The starting design is a three-helix minibinder of 63 residues, set against a bacterial VapC family toxin from a type II toxin-antitoxin system.

Target sequence: MMILIDSNIIIYAASGKFPALVEWMAEQNLAVSAISVLEVLGYHKLHISEKKELENLFAQITVLYPGAEVFRLAIKLRQERRISIGDALIAATALNETIALATHNTVDFSWINGLEIIDPLKHEAH

Starting design: MLLDAVTLAINLLRYIRDNVPPEERERKRKEVMEMYREMVEAFEKEEGEEGERRRRFRRHFLR

Structure prediction before any mutation:
Amino acid sequence: MMILIDSNIIIYAASGKFPALVEWMAEQNLAVSAISVLEVLGYHKLHISEKKELENLFAQITVLYPGAEVFRLAIKLRQERRISIGDALIAATALNETIALATHNTVDFSWINGLEIIDPLKHEAH
Amino acid sequence: MLLDAVTLAINLLRYIRDNVPPEERERKRKEVMEMYREMVEAFEKEEGEEGERRRRFRRHFLR
């Protein structure tokens, strides 16, 4: 079963502080939204070595591009409650694919009916 | 940045899952994670521009 991660999961893994997160990622069939790829690879201060390393990691992950139905779902979500465009598209992608969203920022998504949310960092505090 | 270490660890852990007999998997996984922790320790000892670049990247995304 595929699981959608947000961009912060990638950044947490890159920190070196969360080895159990790396093990968890290896166990999953991971996907990432193209919006998250844009957010990270589009950072104007990104060093060329950082860009290359991110590209290498993204090559291990299925990239999902939002289509028209994802946009329609995201529009609906933004009409229901204040949510960023990026978060709305990420949530809509998970809903459209009928997959869970893995995020450490669970409160921002918990109001969304039908969205399964996983916090893969919940056990790192040990 | 530690992303290449993450990519390597993920690939090796998946290789173990798919190719190593079940009785050897736990031992092999521990070896991969020990290697990963050693790579993290080596990166944490870096100074100068590399250290500052890692801190700037984290500050931007993880505030």

The binder's N-terminus sits by the target's E53, and its first helix runs past V22 to A26. The second helix covers the target's G16 and P19, while the third brings F57 and F61 against a largely hydrophobic patch around the target's I11. All structures and binding effects here are computed predictions, not experimental findings.

What happens with I to Y at position 10, R to N at position 17 and F to W at position 57? The design ranks lower. Y10 adds contact with the target's Q60, N17 remains marginal, and W57 reaches the target's Y43 and hydrogen bonds to its E50. The binder's D4, however, loses a hydrogen bond to the target's N56. The larger rings touch more without an overall gain, and no single edit can be blamed.

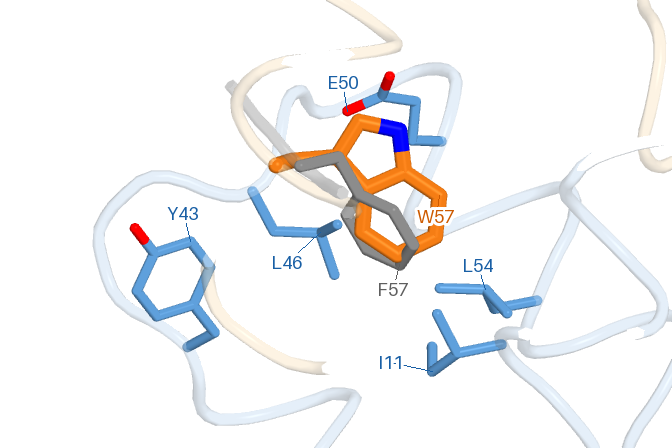
F to W at position 57 beside the target's I11, Y43, L46, E50 and L54, with the old side chain gray, the new one orange and target residues blue. Here and below, any dashes link polar atoms that lie close in one sampled model; a bond that most other predictions lack is treated as absent in the text.

How about D to E at position 4, I to L at position 10 and R to Y at position 14? This ranks far lower, and the binder cannot be placed reliably. R14 had hydrogen bonded to the target's backbone at A26 and Q28. Tyrosine may be unable to copy a flexible, multi-donor arginine, though the other edits could also contribute.

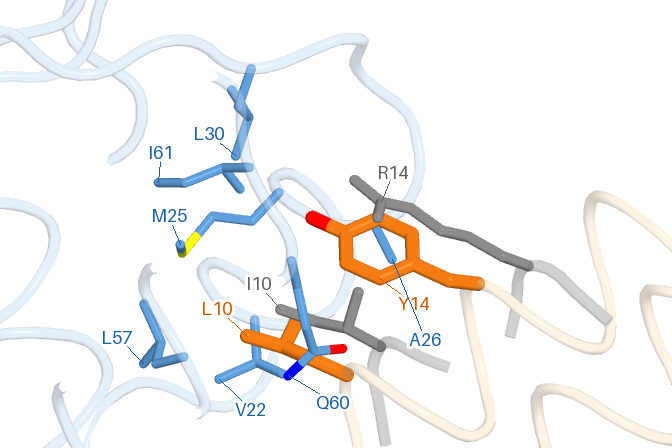
R to Y at position 14 and I to L at position 10, near the target's M25, A26 and Q60.

Can the binder take V to N at position 40, F to L at position 57 and H to F at position 60? The combination is predicted to be highly damaging, leaving the binding arrangement uncertain. Originally V40 lay against the target's G16, F57 against I11, L46, E50 and L54, and H60 against Y43. Shrinking F57 or making position 40 polar could each weaken hydrophobic packing.

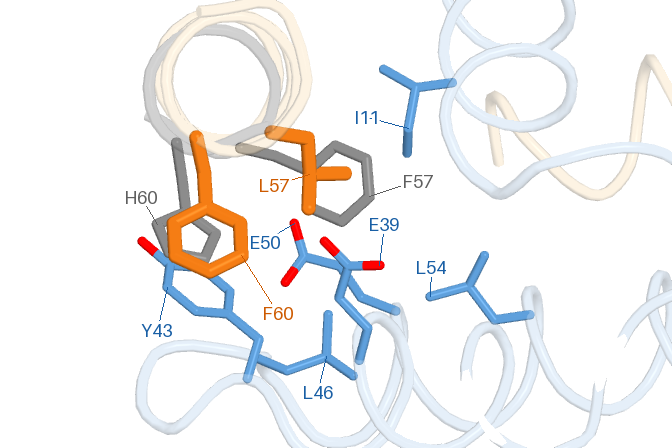
F to L at position 57 and H to F at position 60, with the target's I11, Y43, L46 and L54.

What does M to H at position 1 do alone? It is predicted to bind worse. H1 keeps the backbone hydrogen bond to the target's E53 but loses methionine's packing against E50 and E53. The bond from the binder's D4 to the target's N56 goes too. A rigid ring may fit this spot less easily than a flexible chain.

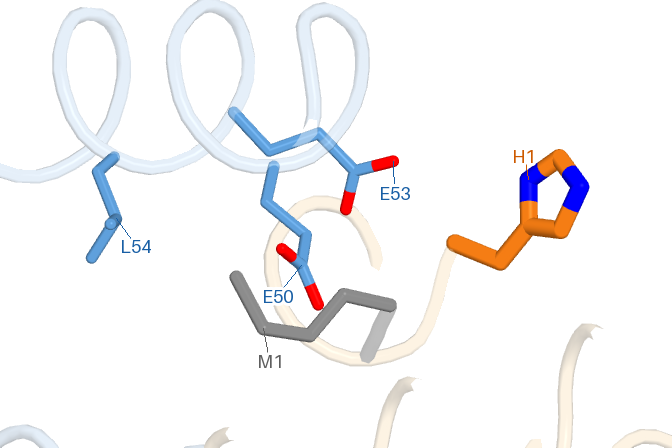
M to H at position 1, beside the target's E50, E53 and L54.

What follows from I to W at position 10, R to V at position 14 and L to Q at position 62? The design ranks much lower, with no dependable model of the complex. Valine has no side-chain donors to replace R14's hydrogen bonds. Tryptophan may crowd the target's M25 and A26, and glutamine puts a polar group where leucine met N8, I11 and Y12. Any of these could matter.

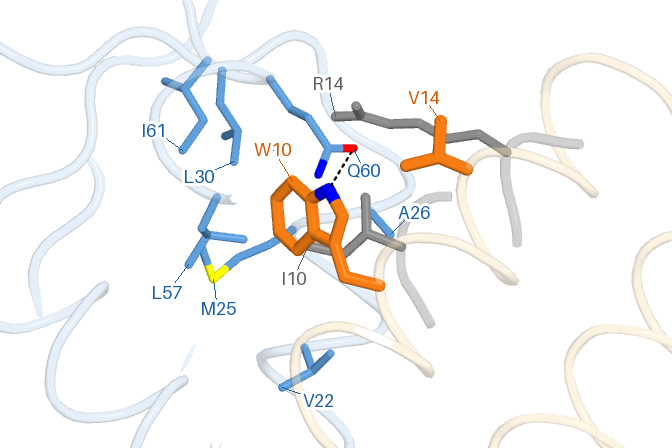
I to W at position 10 and R to V at position 14, near the target's M25, A26 and Q60.

How do M to N at position 33 and F to W at position 61 fare? They are predicted to bind far worse, and the binder's position becomes unclear. Asparagine is shorter and more polar than the methionine that covered the target's P19 and E23. Tryptophan may be too large for phenylalanine's place among I11, E39, V40 and Y43.

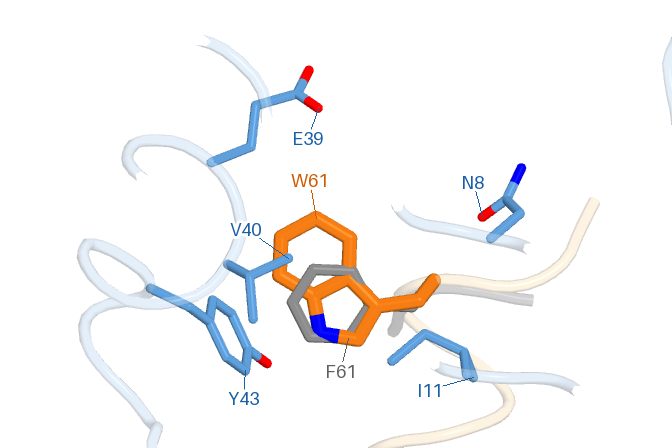
F to W at position 61, among the target's N8, I11, E39, V40 and Y43.

What about L to E at position 2 with A to I at position 9? The pair ranks lower. I9 makes fuller contact with the target's V22, and the binder's Y36 gains a hydrogen bond to the backbone of the target's A13. But E2 only grazes the target's A14, where leucine had rested, and M1 slips off the target's E50. A new negative charge near the target's E53 is a plausible cost.

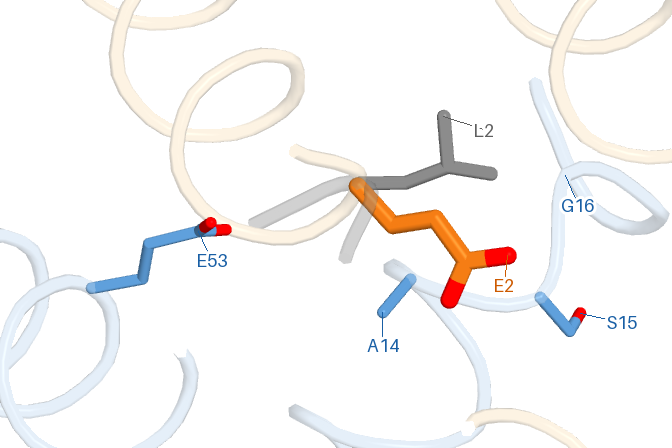
L to E at position 2, by the target's A14, S15, G16 and E53.

What comes of M to R at position 1, D to R at position 4 and R to F at position 17? Together they are predicted to be severely damaging, and no trustworthy placement emerges. Arginines might seem suited to the target's acidic E50 and E53, and R17 had only brushed A26 and E27. The old contacts do not settle the cause.

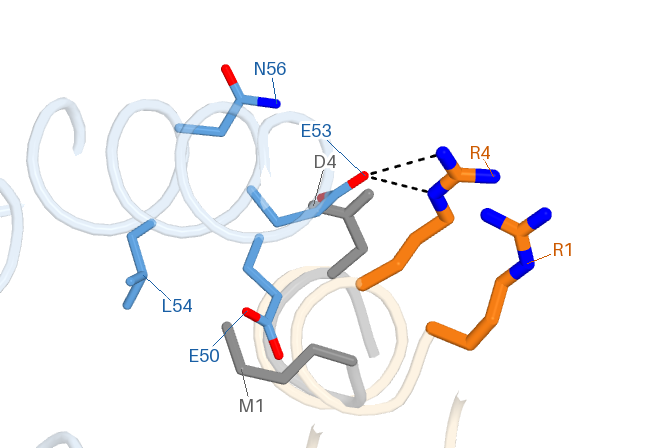
M to R at position 1 and D to R at position 4, near the target's E50, E53, L54 and N56.

And F to H at position 61 by itself? This is predicted to bind better and becomes the best design so far. H61 stays against the target's I11 and Y43 while giving up E39 and V40, so the gain does not come from added contact. A smaller, more polar ring may be more comfortable beside the acidic E39.

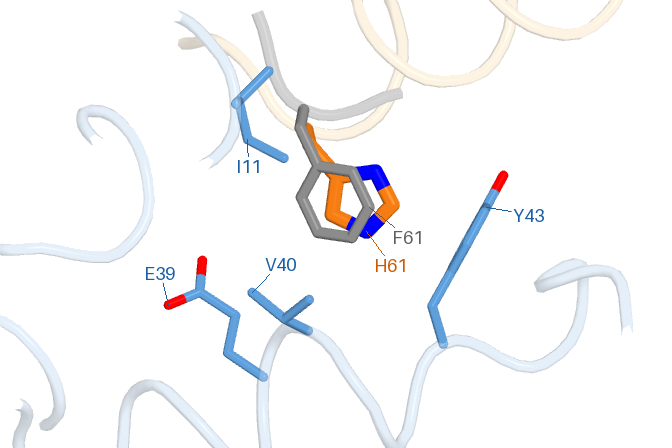
F to H at position 61, with the target's I11, E39, V40 and Y43.

With H61 in place, what does M to K at position 1 bring? It ranks lower. Lysine retains the backbone hydrogen bond to the target's E53 but, like histidine, loses the packing against E50 and E53. It forms no salt bridge of its own, and a new one between the binder's R53 and the target's E50 evidently does not compensate.

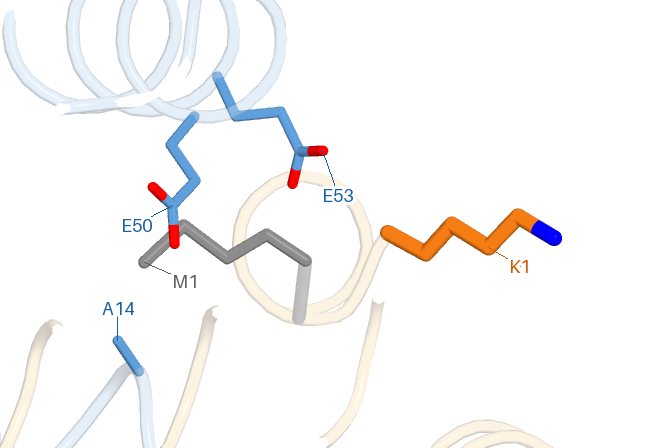
M to K at position 1, beside the target's A14, E50 and E53.

How does the design respond to L to I at position 3, R to H at position 54 and R to I at position 58? The set is predicted to be advantageous and is carried forward. I3 trades the target's A14 for L57 while keeping E53 and L54. H54 hydrogen bonds to the backbone of A14, which arginine had hardly reached. I58 lies against A14 and S15, removing a positive charge near the target's K17.

Elsewhere, the binder's R17 gains a hydrogen bond to the backbone of the target's A26, though M1 leaves the target's E50 and the binder's own E50 nears the like-charged target E53. Compact side chains may suit the surface around A14, but the credit belongs to the group.

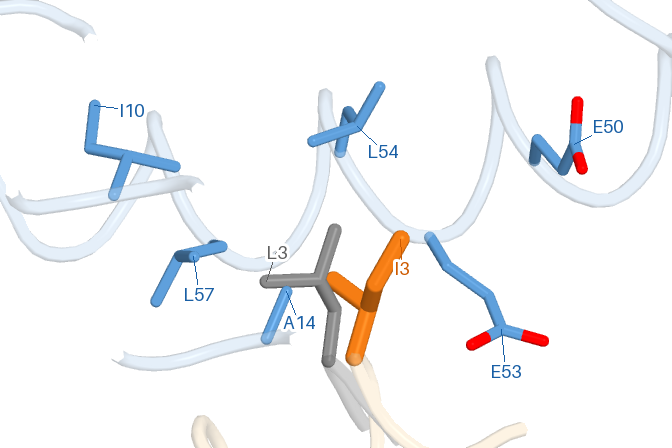
L to I at position 3, among the target's I10, A14, E50, E53, L54 and L57.

Does E to G at position 23 matter? It is predicted to be tolerated, ranking about level, and is not kept. Neither side chain at this position in the binder's second helix makes lasting contact with the target.

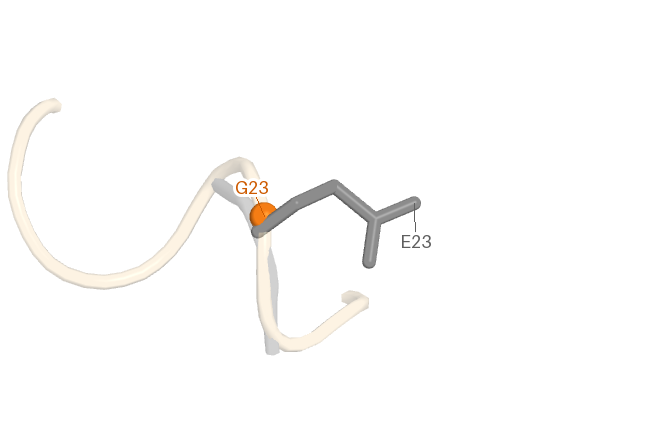
E to G at position 23, with no target residue close enough to be drawn.

What is the effect of D to E at position 4 and I to L at position 58? The design is predicted to bind worse. L58 keeps the same target partners, but the longer E4 loses the hydrogen bond to N56 while staying near the negative E53. The binder's F57 and H61 gain contact with the target's V40, whereas I3 loses its backbone bond to E53 and T7 leaves Q60. The cost may lie in a loosened first helix.

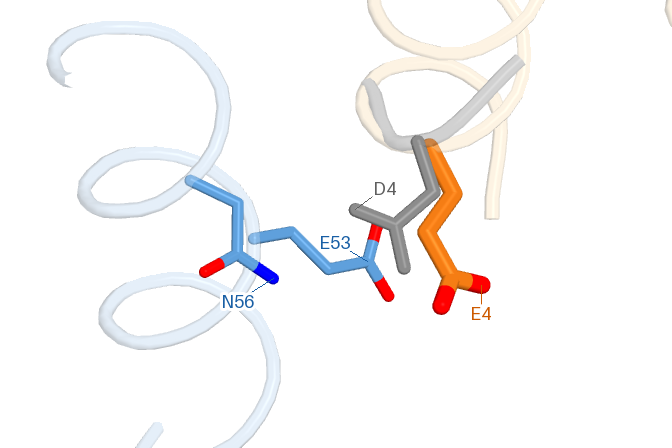
D to E at position 4, next to the target's E53 and N56.

Where do N to S at position 11 and Y to I at position 36 lead? They rank far lower. S11 gains a hydrogen bond to the target's Q60, but I36 no longer holds P19 and V22, and the binder's R14 loses its bond to the backbone of Q28. New contacts from T7 to the target's L57 and from R29 to its E23 do not rescue the design. Losing tyrosine's broad ring is the likelier cause.

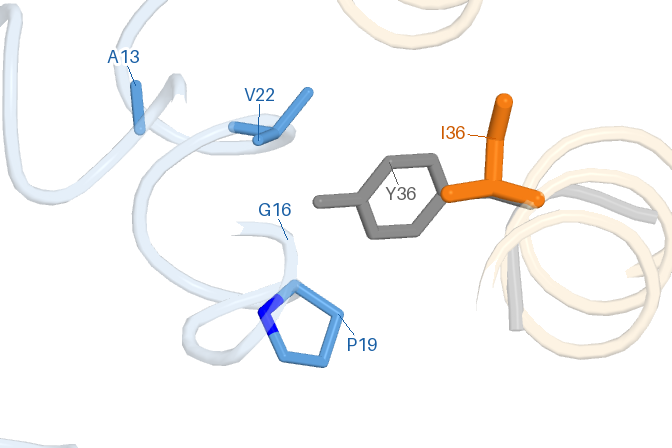
Y to I at position 36, facing the target's A13, G16, P19 and V22.

What happens with M to G at position 1 and H to Y at position 60? This ranks higher and becomes the best design so far. M1 was by now contributing only a backbone hydrogen bond to the target's E53, which glycine preserves. Y60 meets the target's Y43 as histidine did, perhaps with a better aromatic fit. The binder's R14 adds a bond to the backbone of the target's M25, R29 forms a salt bridge with E23, and F57 reaches V40, while D4 loses N56. Neither edit's share is isolated.

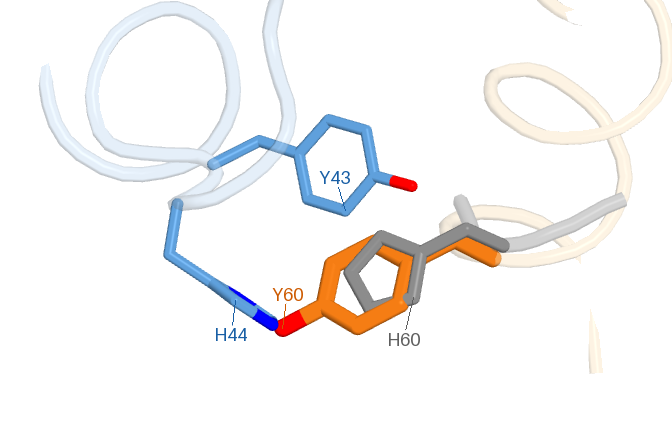
H to Y at position 60, beside the target's Y43 and H44.

What about D to R at position 4, this time alone? The ranking is essentially unchanged, so D4 stays. R4 keeps the backbone bond and packing with the target's E53 and removes the like-charge pairing, but forms no salt bridge. Meanwhile the binder's I3 loses its backbone bond to E53 and T7 loses Q60, which may cancel any benefit.

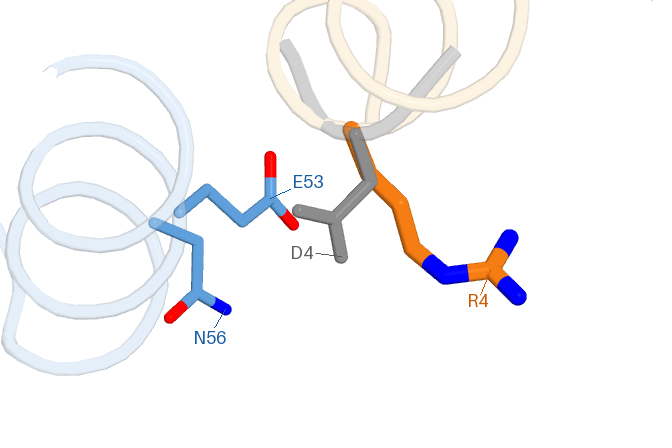
D to R at position 4, next to the target's E53 and N56.

The best design overall carries G1, I3, H54, I58, Y60 and H61. It ranks far higher than the start, with a confidently predicted interface.

Final design: GLIDAVTLAINLLRYIRDNVPPEERERKRKEVMEMYREMVEAFEKEEGEEGERHRRFIRYHLR

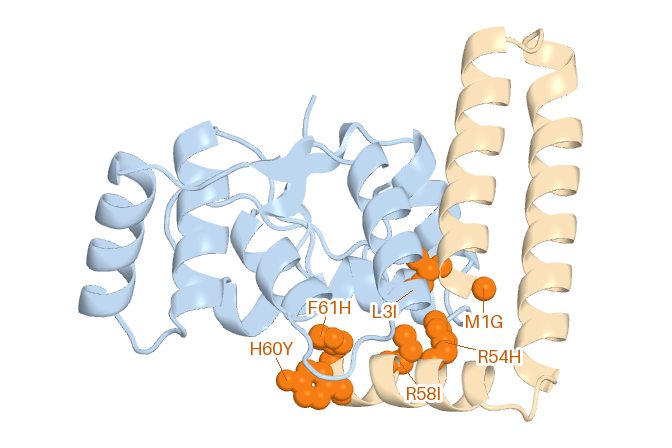
The final complex, with the target pale blue, the binder pale orange and side chains that differ from the start as orange spheres.

For this target, the predictions favor hydrophobic cover around its I11 and Y43, supplied by the binder's F57, Y60 and L62 and a small polar ring at position 61. That histidine is the only improvement shown in isolation. Compact H54 and I58 suit the target's A14 and S15, with I3 against L54 and L57, although those edits were assessed together.

Across the rest of the site, the predictions favor keeping the binder's Y36 over the target's P19 and V22, M33 beside P19, a medium aliphatic residue at position 10, and R14 donating hydrogen bonds to the backbone around A26. Every design that changed one of these ranked lower, always with other edits present. The N-terminus holds the target's E53 through backbone hydrogen bonds, and glycine can serve at position 1.

The predictions argue against histidine or lysine at position 1, and offer no reward for simply adding positive charge near the target's E50 and E53. Be wary of an acid at position 2, and of bulkier rings at positions 10, 57 and 61, which appeared only in lower-ranking combinations.